The target is an acyl carrier protein from Streptomycetaceae.

Target sequence: MTAVPSPALPDVAQTVTARWMAVLQQDEELEDYTFFELGGTSIAASQLILQLGRDFGQRIPLTALTNHPTLRQFRDHLVQIVTR

Starting nanobody, numbered sequentially along the chain: EVQLVESGGGLVQAGDSLRLSCTASGRDLKHGNVAWFRQAPGKEREFVSVINMRNGNTDYADSVRGRFSISADSAKNTVYLQMNSLKPEDTAVYYCAVTFSRLNIPLSEPGNFFHWGQGTQVTVSS

Predicted complex (target, then binder):
Amino acid sequence: MTAVPSPALPDVAQTVTARWMAVLQQDEELEDYTFFELGGTSIAASQLILQLGRDFGQRIPLTALTNHPTLRQFRDHLVQIVTR
Amino acid sequence: EVQLVESGGGLVQAGDSLRLSCTASGRDLKHGNVAWFRQAPGKEREFVSVINMRNGNTDYADSVRGRFSISADSAKNTVYLQMNSLKPEDTAVYYCAVTFSRLNIPLSEPGNFFHWGQGTQVTVSS
């Protein structure tokens, strides 16, 4: 799988999944576990939000994660926000 | 949220056996690594045993290897610790803990587990 270079518009779902798994040090997509069930901390949550904000060029509120706490929910929500 | 409840602790004589149970609710354990730790008064929590729920692989602290056996009943969402040939030095509060799917982390370290039971007391008299 060839990743899209940084200057192109990123695949939102793929980018969210990659950042989520990296921040949580996951080796599998456990899509229906919450960020916090997988060992996520407030610091890790802030890092994730900050990284994705830079990736997509827009501010993402922490409530995007806290209100949509599984990977499936969070990813679907961010696709909606970023591509609106 | 996953919640863990230990049971089966008690007061026994040296040489006796006990079986501890750890039952989870809120989330099944099938994607986790489930471990037993123990803590004697004034001591740090120490690793006892772990089972990888995905593949059944187990590991044990040297102090219990050959005497303790960890197993699971996935249908009951329960992990067991069979403790044979108990010694006074096995006296401790025994804790069940689970961590879900993480890359190459030491499973003998309590800090890598994010969900803990309240513990069950095991006392072995001489």

All structures and outcomes here come from computational prediction and have not been tested experimentally.

The first step substitutes L to D at position 103, in the nanobody's CDR3. L103 lies against the target's Q25, Q26 and D27, and forms a backbone-to-backbone hydrogen bond with Q25. Predicted affinity decreases, and the starting design remains the template, the best design so far on which each step builds. The variant cannot be placed reliably on the target. Aspartate probably gives up leucine's packing while bringing a negative charge near the target's D27.

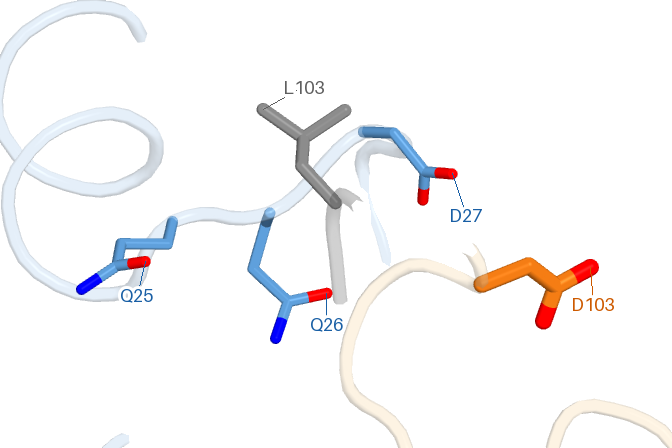
L to D at position 103 beside target Q25, Q26 and D27, overlaid on the template's pose, with the old side chain gray, the new one orange and target residues blue. Only one of the repeated predictions is pictured each time, with dashes for its possible hydrogen bonds; the text follows the consensus of the predictions, so the two can differ.

Next come F to S at position 100 and F to I at position 114. F100 rests on the target's Y33 and hydrogen bonds through its backbone to Q26, while F114 covers target G39. The pair is expected to reduce affinity and is dropped. No dependable binding pose emerges; losing both rings may leave CDR3 too little surface to pack with.

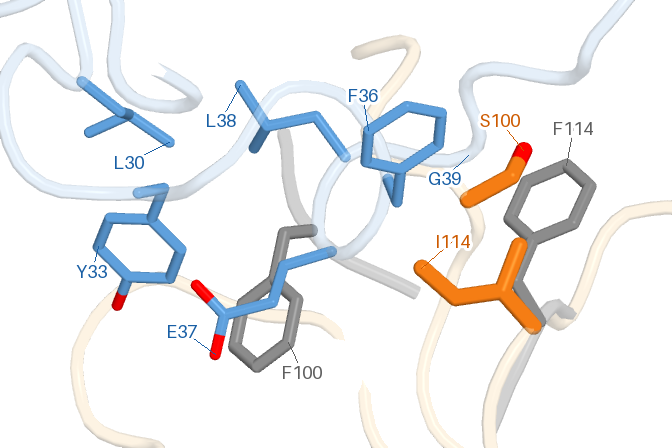
F to S at position 100 and F to I at position 114, overlaid on the template's pose near target Y33 and G39.

S to K at position 101 is combined with R to W at position 102. Both original residues only graze the target's Q25 and Q26, with R102 also brushing D27. Predicted affinity falls, so the template stands. The binding mode becomes uncertain, perhaps because adjacent large side chains are hard to accommodate against this target loop.

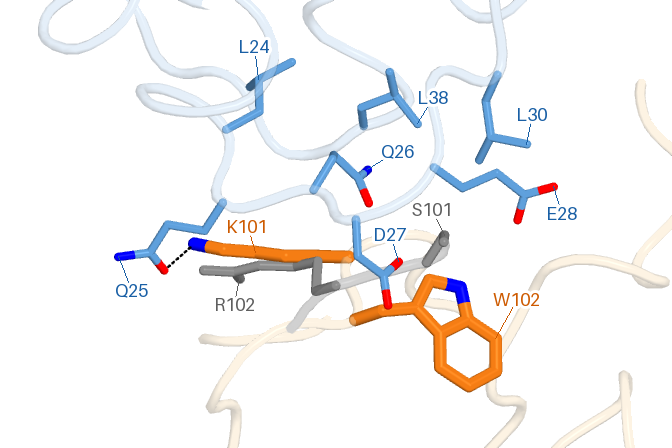
S to K at position 101 and R to W at position 102, with target L24 to E28.

The following step makes R to V at position 102 and H to N at position 115. R102 has only its light contacts, whereas H115 lies against the target's E37 and hydrogen bonds to its backbone. These substitutions are expected to reduce affinity and are discarded. The model finds no convincing pose. The smaller asparagine may cover E37 less well, though valine could equally be responsible.

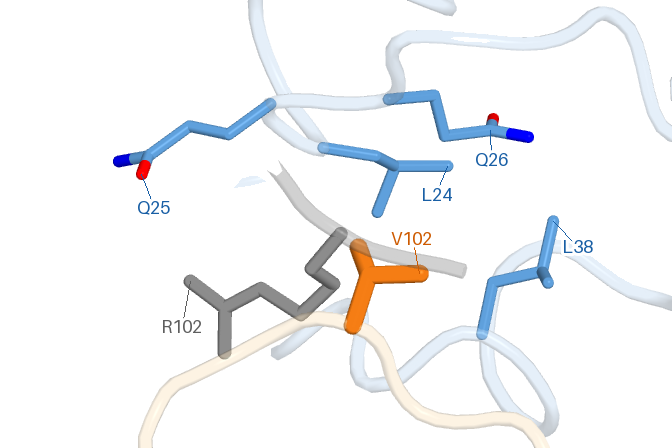
R to V at position 102, with target L24, Q25, Q26 and L38.

F to L at position 100 and F to A at position 114 replace the rings that meet the target's Y33 and G39, respectively. Again predicted affinity decreases, and neither is kept. With the placement uncertain, one can only infer that hydrophobic character is not enough, and that size or shape matters at one or both positions.

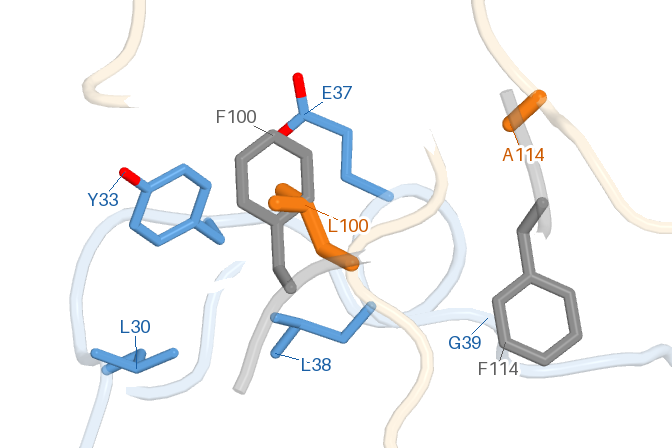
F to L at position 100 and F to A at position 114, near target Y33, L38 and G39.

The next step combines R to T at position 27, R to K at position 54 and S to L at position 101. In CDR1, R27 forms a salt bridge with the target's E37, packs against Y33 and hydrogen bonds to the D32 backbone. R54, in CDR2, pairs with target E28, and S101 makes only glancing contact. The combination lowers predicted affinity and is set aside. Its pose is unresolved, but threonine has neither arginine's charge nor its reach, making position 27 a plausible cause.

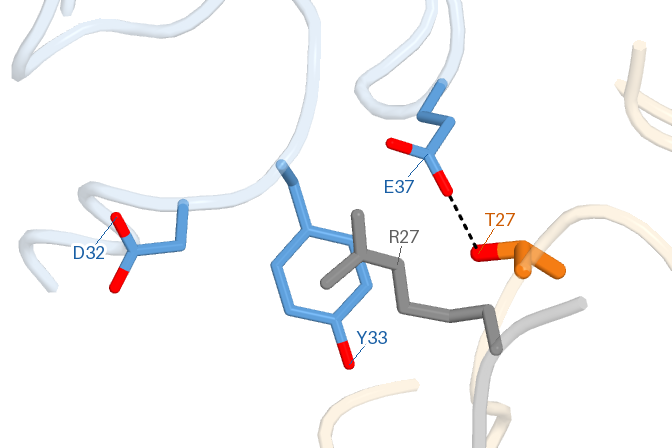
R to T at position 27, with target D32, Y33 and E37.

K to R at position 30 alters a CDR1 residue that has no persistent contact with the target. Predicted affinity is essentially unchanged, and the template keeps its lysine. The variant's pose is uncertain, but a neutral result is reasonable when one positive side chain replaces another outside the contact surface.

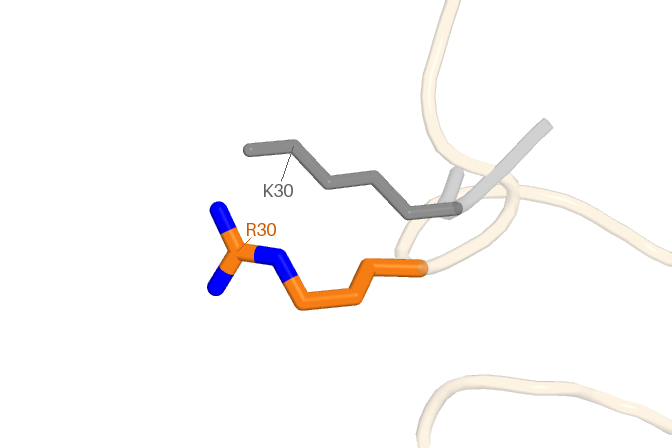
K to R at position 30, with no target residue close enough to show.

Now R to H at position 102 accompanies L to R at position 103. R102 skims the target's Q25 to D27, the stretch that L103 lies against. Predicted affinity increases, and this variant becomes the template. H102 settles against target Q26, D27 and E28, hydrogen bonding to the D27 backbone and, through its own backbone, to Q26. R103 touches Q25 without leucine's backbone bond. Elsewhere, the nanobody's R54 switches its salt bridge from target E28 to D27, H31 leaves target Y33, and H115 loses its bond to the E37 backbone. The closer fit at position 102 may outweigh these losses, although the substitutions are not tested separately.

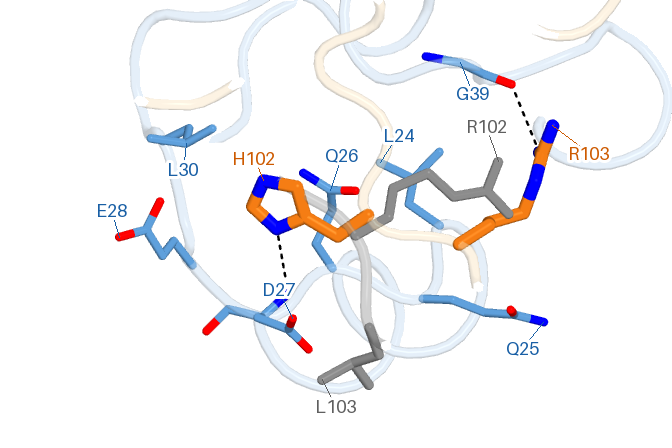
R to H at position 102 and L to R at position 103, with target L24 to E28 and G39.

The new template receives F to Y at position 100, S to A at position 101 and F to I at position 114. F100 contacts the target's Y33 and Q26, S101 lightly touches Q26, L38 and G39, and F114 sits on G39. Together they are expected to enhance affinity, and all are carried forward. Y100 keeps phenylalanine's contacts and also reaches target L38, while A101 stays peripheral. I114 packs against target E37, to which H115 gains a hydrogen bond. Better coverage of the helix bearing E37 and L38 is a likely explanation. Isoleucine at 114 also appeared in the unfavorable pairing with S100, so its partners evidently matter.

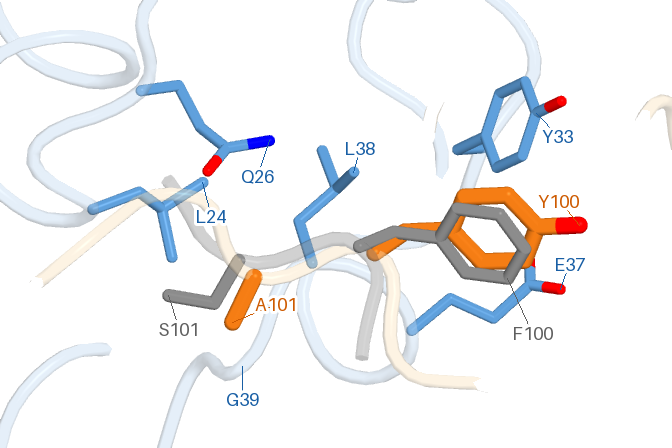
F to Y at position 100 and S to A at position 101, with target Q26, Y33, E37 and L38.

Y to G at position 100 and I to L at position 114 follow. Y100 spans the target's Y33 and L38, and I114 rests on E37. Predicted affinity decreases sharply, so both are rejected. No pose is well supported. Glycine removes the ring and makes the loop more flexible, probably a greater disturbance than exchanging isoleucine for its isomer.

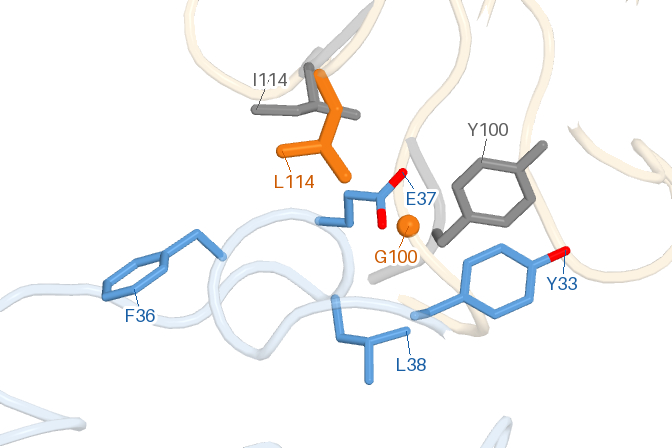
Y to G at position 100 and I to L at position 114, overlaid on the template's pose near target Y33, E37 and L38.

Another step pairs Y to W at position 100 with H to S at position 102, replacing the residues that lie on the target's Y33 and L38 and along Q26 to E28. This is expected to reduce affinity greatly, and the template is retained. The variant has no clear placement. Tryptophan may be too bulky for tyrosine's site, or serine too small to fill histidine's.

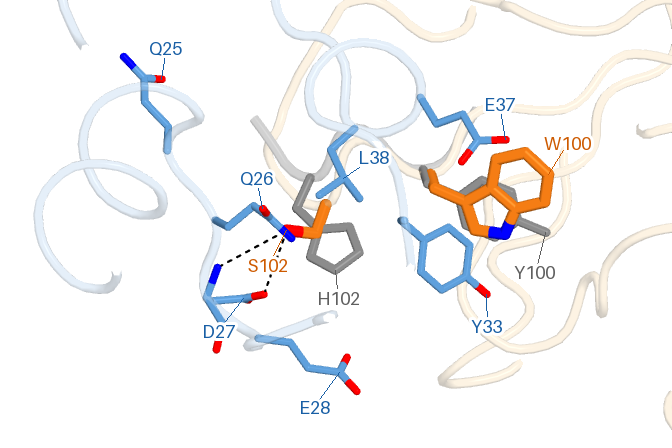
Y to W at position 100 and H to S at position 102, with target Q25 to E28, Y33 and L38.

D to T at position 28 comes with R to L at position 103. The nanobody's D28 just brushes target Y33, while R103 in this template touches Q25 and hydrogen bonds to the G39 backbone. A large decrease in predicted affinity rules the pair out, and the pose is unreliable. Leucine served in the starting design, but its side chain cannot donate a hydrogen bond, which may matter in the remodelled loop. Threonine could also contribute.

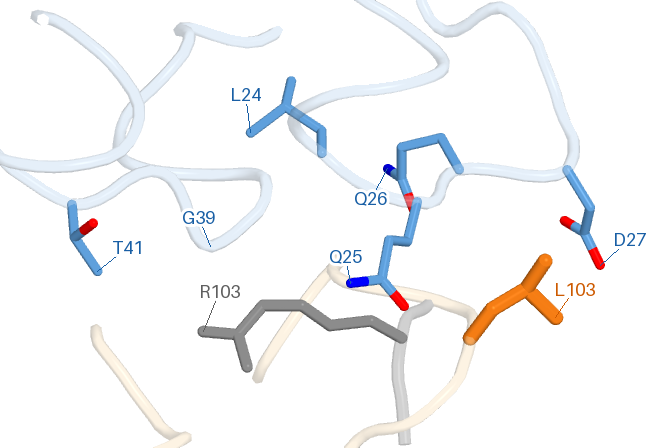
R to L at position 103, with target Q25, G39 and T41.

D to E at position 28 is then made alone, at the nanobody residue that grazes target Y33. Predicted affinity increases, and the glutamate joins the template. It keeps the negative charge on a longer side chain yet touches Y33 just as lightly, so the contacts do not explain the gain.

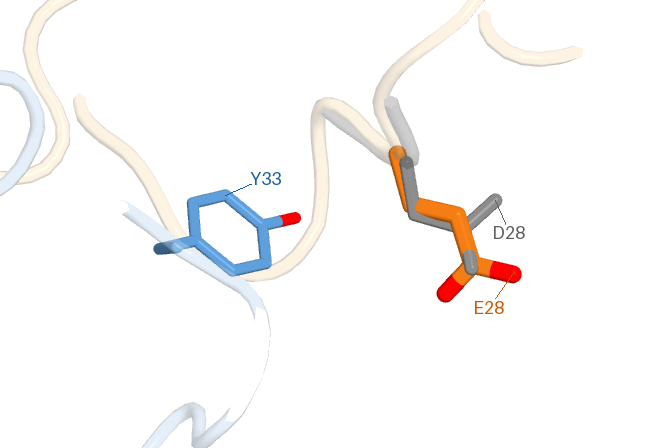
D to E at position 28, with target Y33.

The next variant carries H to W at position 31, R to K at position 54 and Y to N at position 100. H31 now hydrogen bonds to the target's E28 and lies against L30, R54 pairs with target D27, and Y100 covers Y33 and L38. Predicted affinity drops steeply, and none is adopted. The model cannot settle on a pose. With all three CDRs altered at contact positions, the cause could be crowding at 31, a shorter reach at 54 or the missing ring at 100.

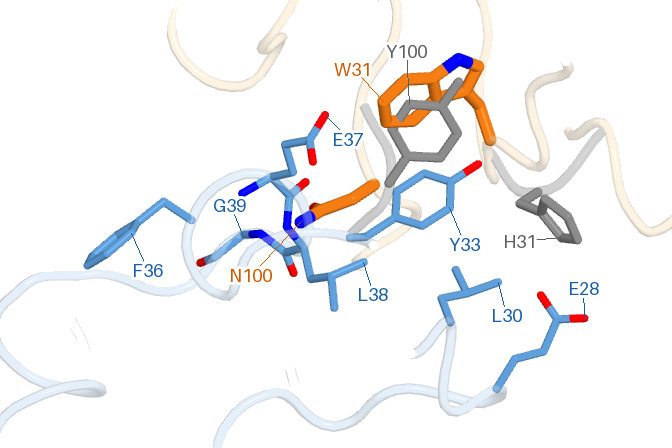
Y to N at position 100 and H to W at position 31, overlaid on the template's pose near target E28, L30, Y33 and L38.

R to E at position 27 is tried with Y to F at position 100. R27 engages the target's D32, Y33 and E37, and Y100 packs against Y33 and L38. The substitutions are expected to reduce affinity substantially, leaving the template in place. The nanobody's E27 still touches Y33, but loses the D32 bond and puts a negative charge beside target E37. F100 no longer reaches L38. Since phenylalanine was tolerated earlier, turning a salt bridge into a repulsion is probably the larger cost.

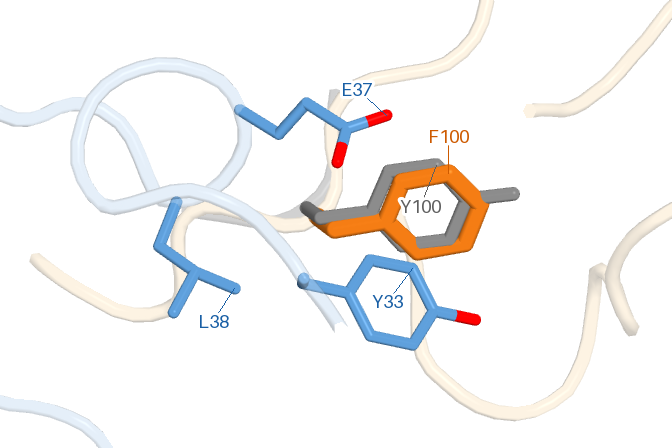
Y to F at position 100, with target Y33, E37 and L38.

Next are Y to M at position 100 and R to N at position 103. Y100 lies on the target's Y33 and L38, while R103 contacts Q25 and G39 and bonds to the G39 backbone. Predicted affinity decreases markedly, and the pair is abandoned. M100 keeps Y33 and the backbone bond to Q26 but misses L38, and N103 touches only Q25. Both seem unable to span the neighboring target residues that their predecessors did.

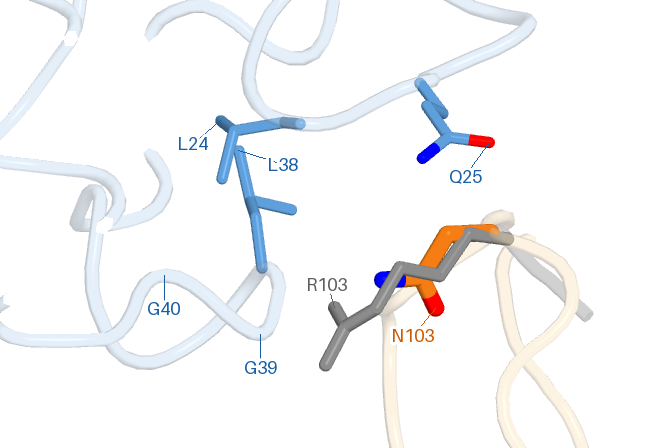
R to N at position 103, with target Q25, L38 and G39.

K to R at position 30 returns, this time with T to S at position 99. Neither original residue contacts the target consistently. The pair is expected to enhance affinity and enters the template. The new residues make no steady contact either, so any benefit is presumably indirect, perhaps through loop shape. R30 alone was neutral earlier, but on a different template, so serine cannot be given sole credit.

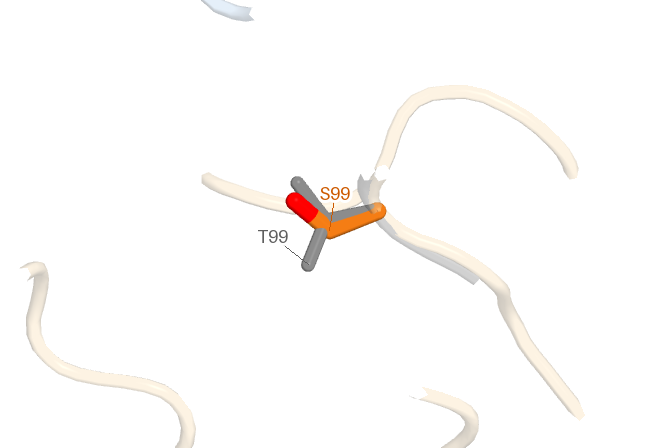
T to S at position 99, with no target residue near enough to show.

H to D at position 102 and R to Q at position 103 replace the residues that hold the target's Q26 to E28 and link Q25 with G39. Predicted affinity decreases strongly, so neither is retained. D102 still touches Q26 and bonds to the D27 backbone, but places like charges together at target D27. Q103 loses G39, and the backbone bonds from positions 100 and 102 to Q26 disappear. Repulsion and lost reach may together loosen CDR3.

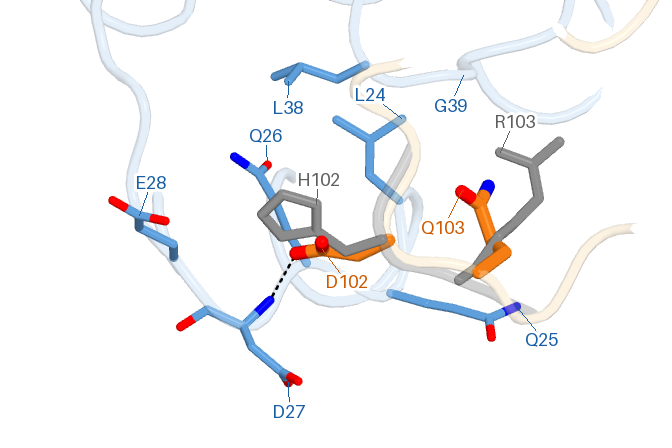
H to D at position 102 and R to Q at position 103, with target Q25 to E28 and G39.

H to Y at position 102 changes only the residue lying along the target's Q26, D27 and E28. It is expected to reduce affinity considerably, and histidine stays. Y102 gains a hydrogen bond to target E28 and packs against Q26, E28 and L30, but loses D27. Positions 100 and 102 both lose their backbone bonds to Q26. The longer ring apparently shifts the loop, at a cost its new contacts do not repay.

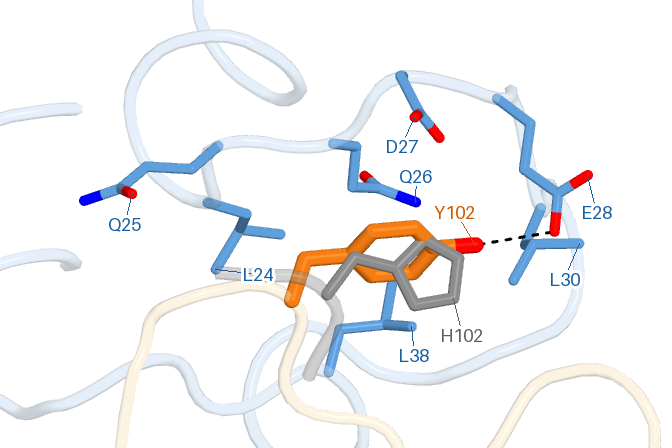
H to Y at position 102, with target Q26, D27, E28 and L30.

The best design is the template carrying E28, R30, S99, Y100, A101, H102, R103 and I114. Its predicted affinity is far higher than the starting nanobody's, and its interface is modelled with confidence.

Final sequence: EVQLVESGGGLVQAGDSLRLSCTASGRELRHGNVAWFRQAPGKEREFVSVINMRNGNTDYADSVRGRFSISADSAKNTVYLQMNSLKPEDTAVYYCAVSYAHRNIPLSEPGNFIHWGQGTQVTVSS

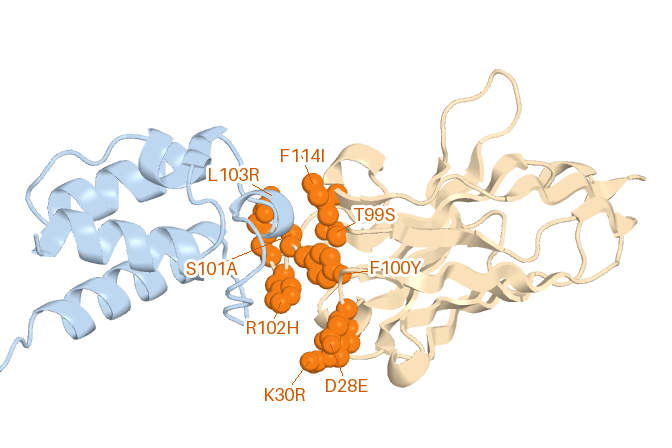
The final complex, with the target pale blue, the nanobody pale orange and side chains that differ from the start as orange spheres.

Against this target, the predictions favor a CDR3 that follows the Q25 to E28 loop and reaches across to Y33, E37 and L38. Nanobody position 102 prefers histidine, whose compact polar ring appears to fit while preserving the backbone bonds to target Q26. Position 100 favors tyrosine, which covers both target Y33 and L38. Position 103 suits a long hydrogen bond donor, arginine, linking target Q25 to the G39 backbone. I114 and H115 cover target E37. Around this core, the nanobody's R27 and R54 answer the negative charges of target E37 and D27, and H31 bonds to target E28. The nanobody's E28, R30 and S99 accompany predicted gains that contacts do not explain.

The predictions disfavor acidic residues at nanobody positions 27, 102 and 103, tyrosine at 102, and the shorter replacements tried for Y100 and R103. Most of these preferences come from combined substitutions and are less certain individually. Overall, they favor positive charge facing the target's acidic residues, and side chains sized to keep the backbone hydrogen bonds intact.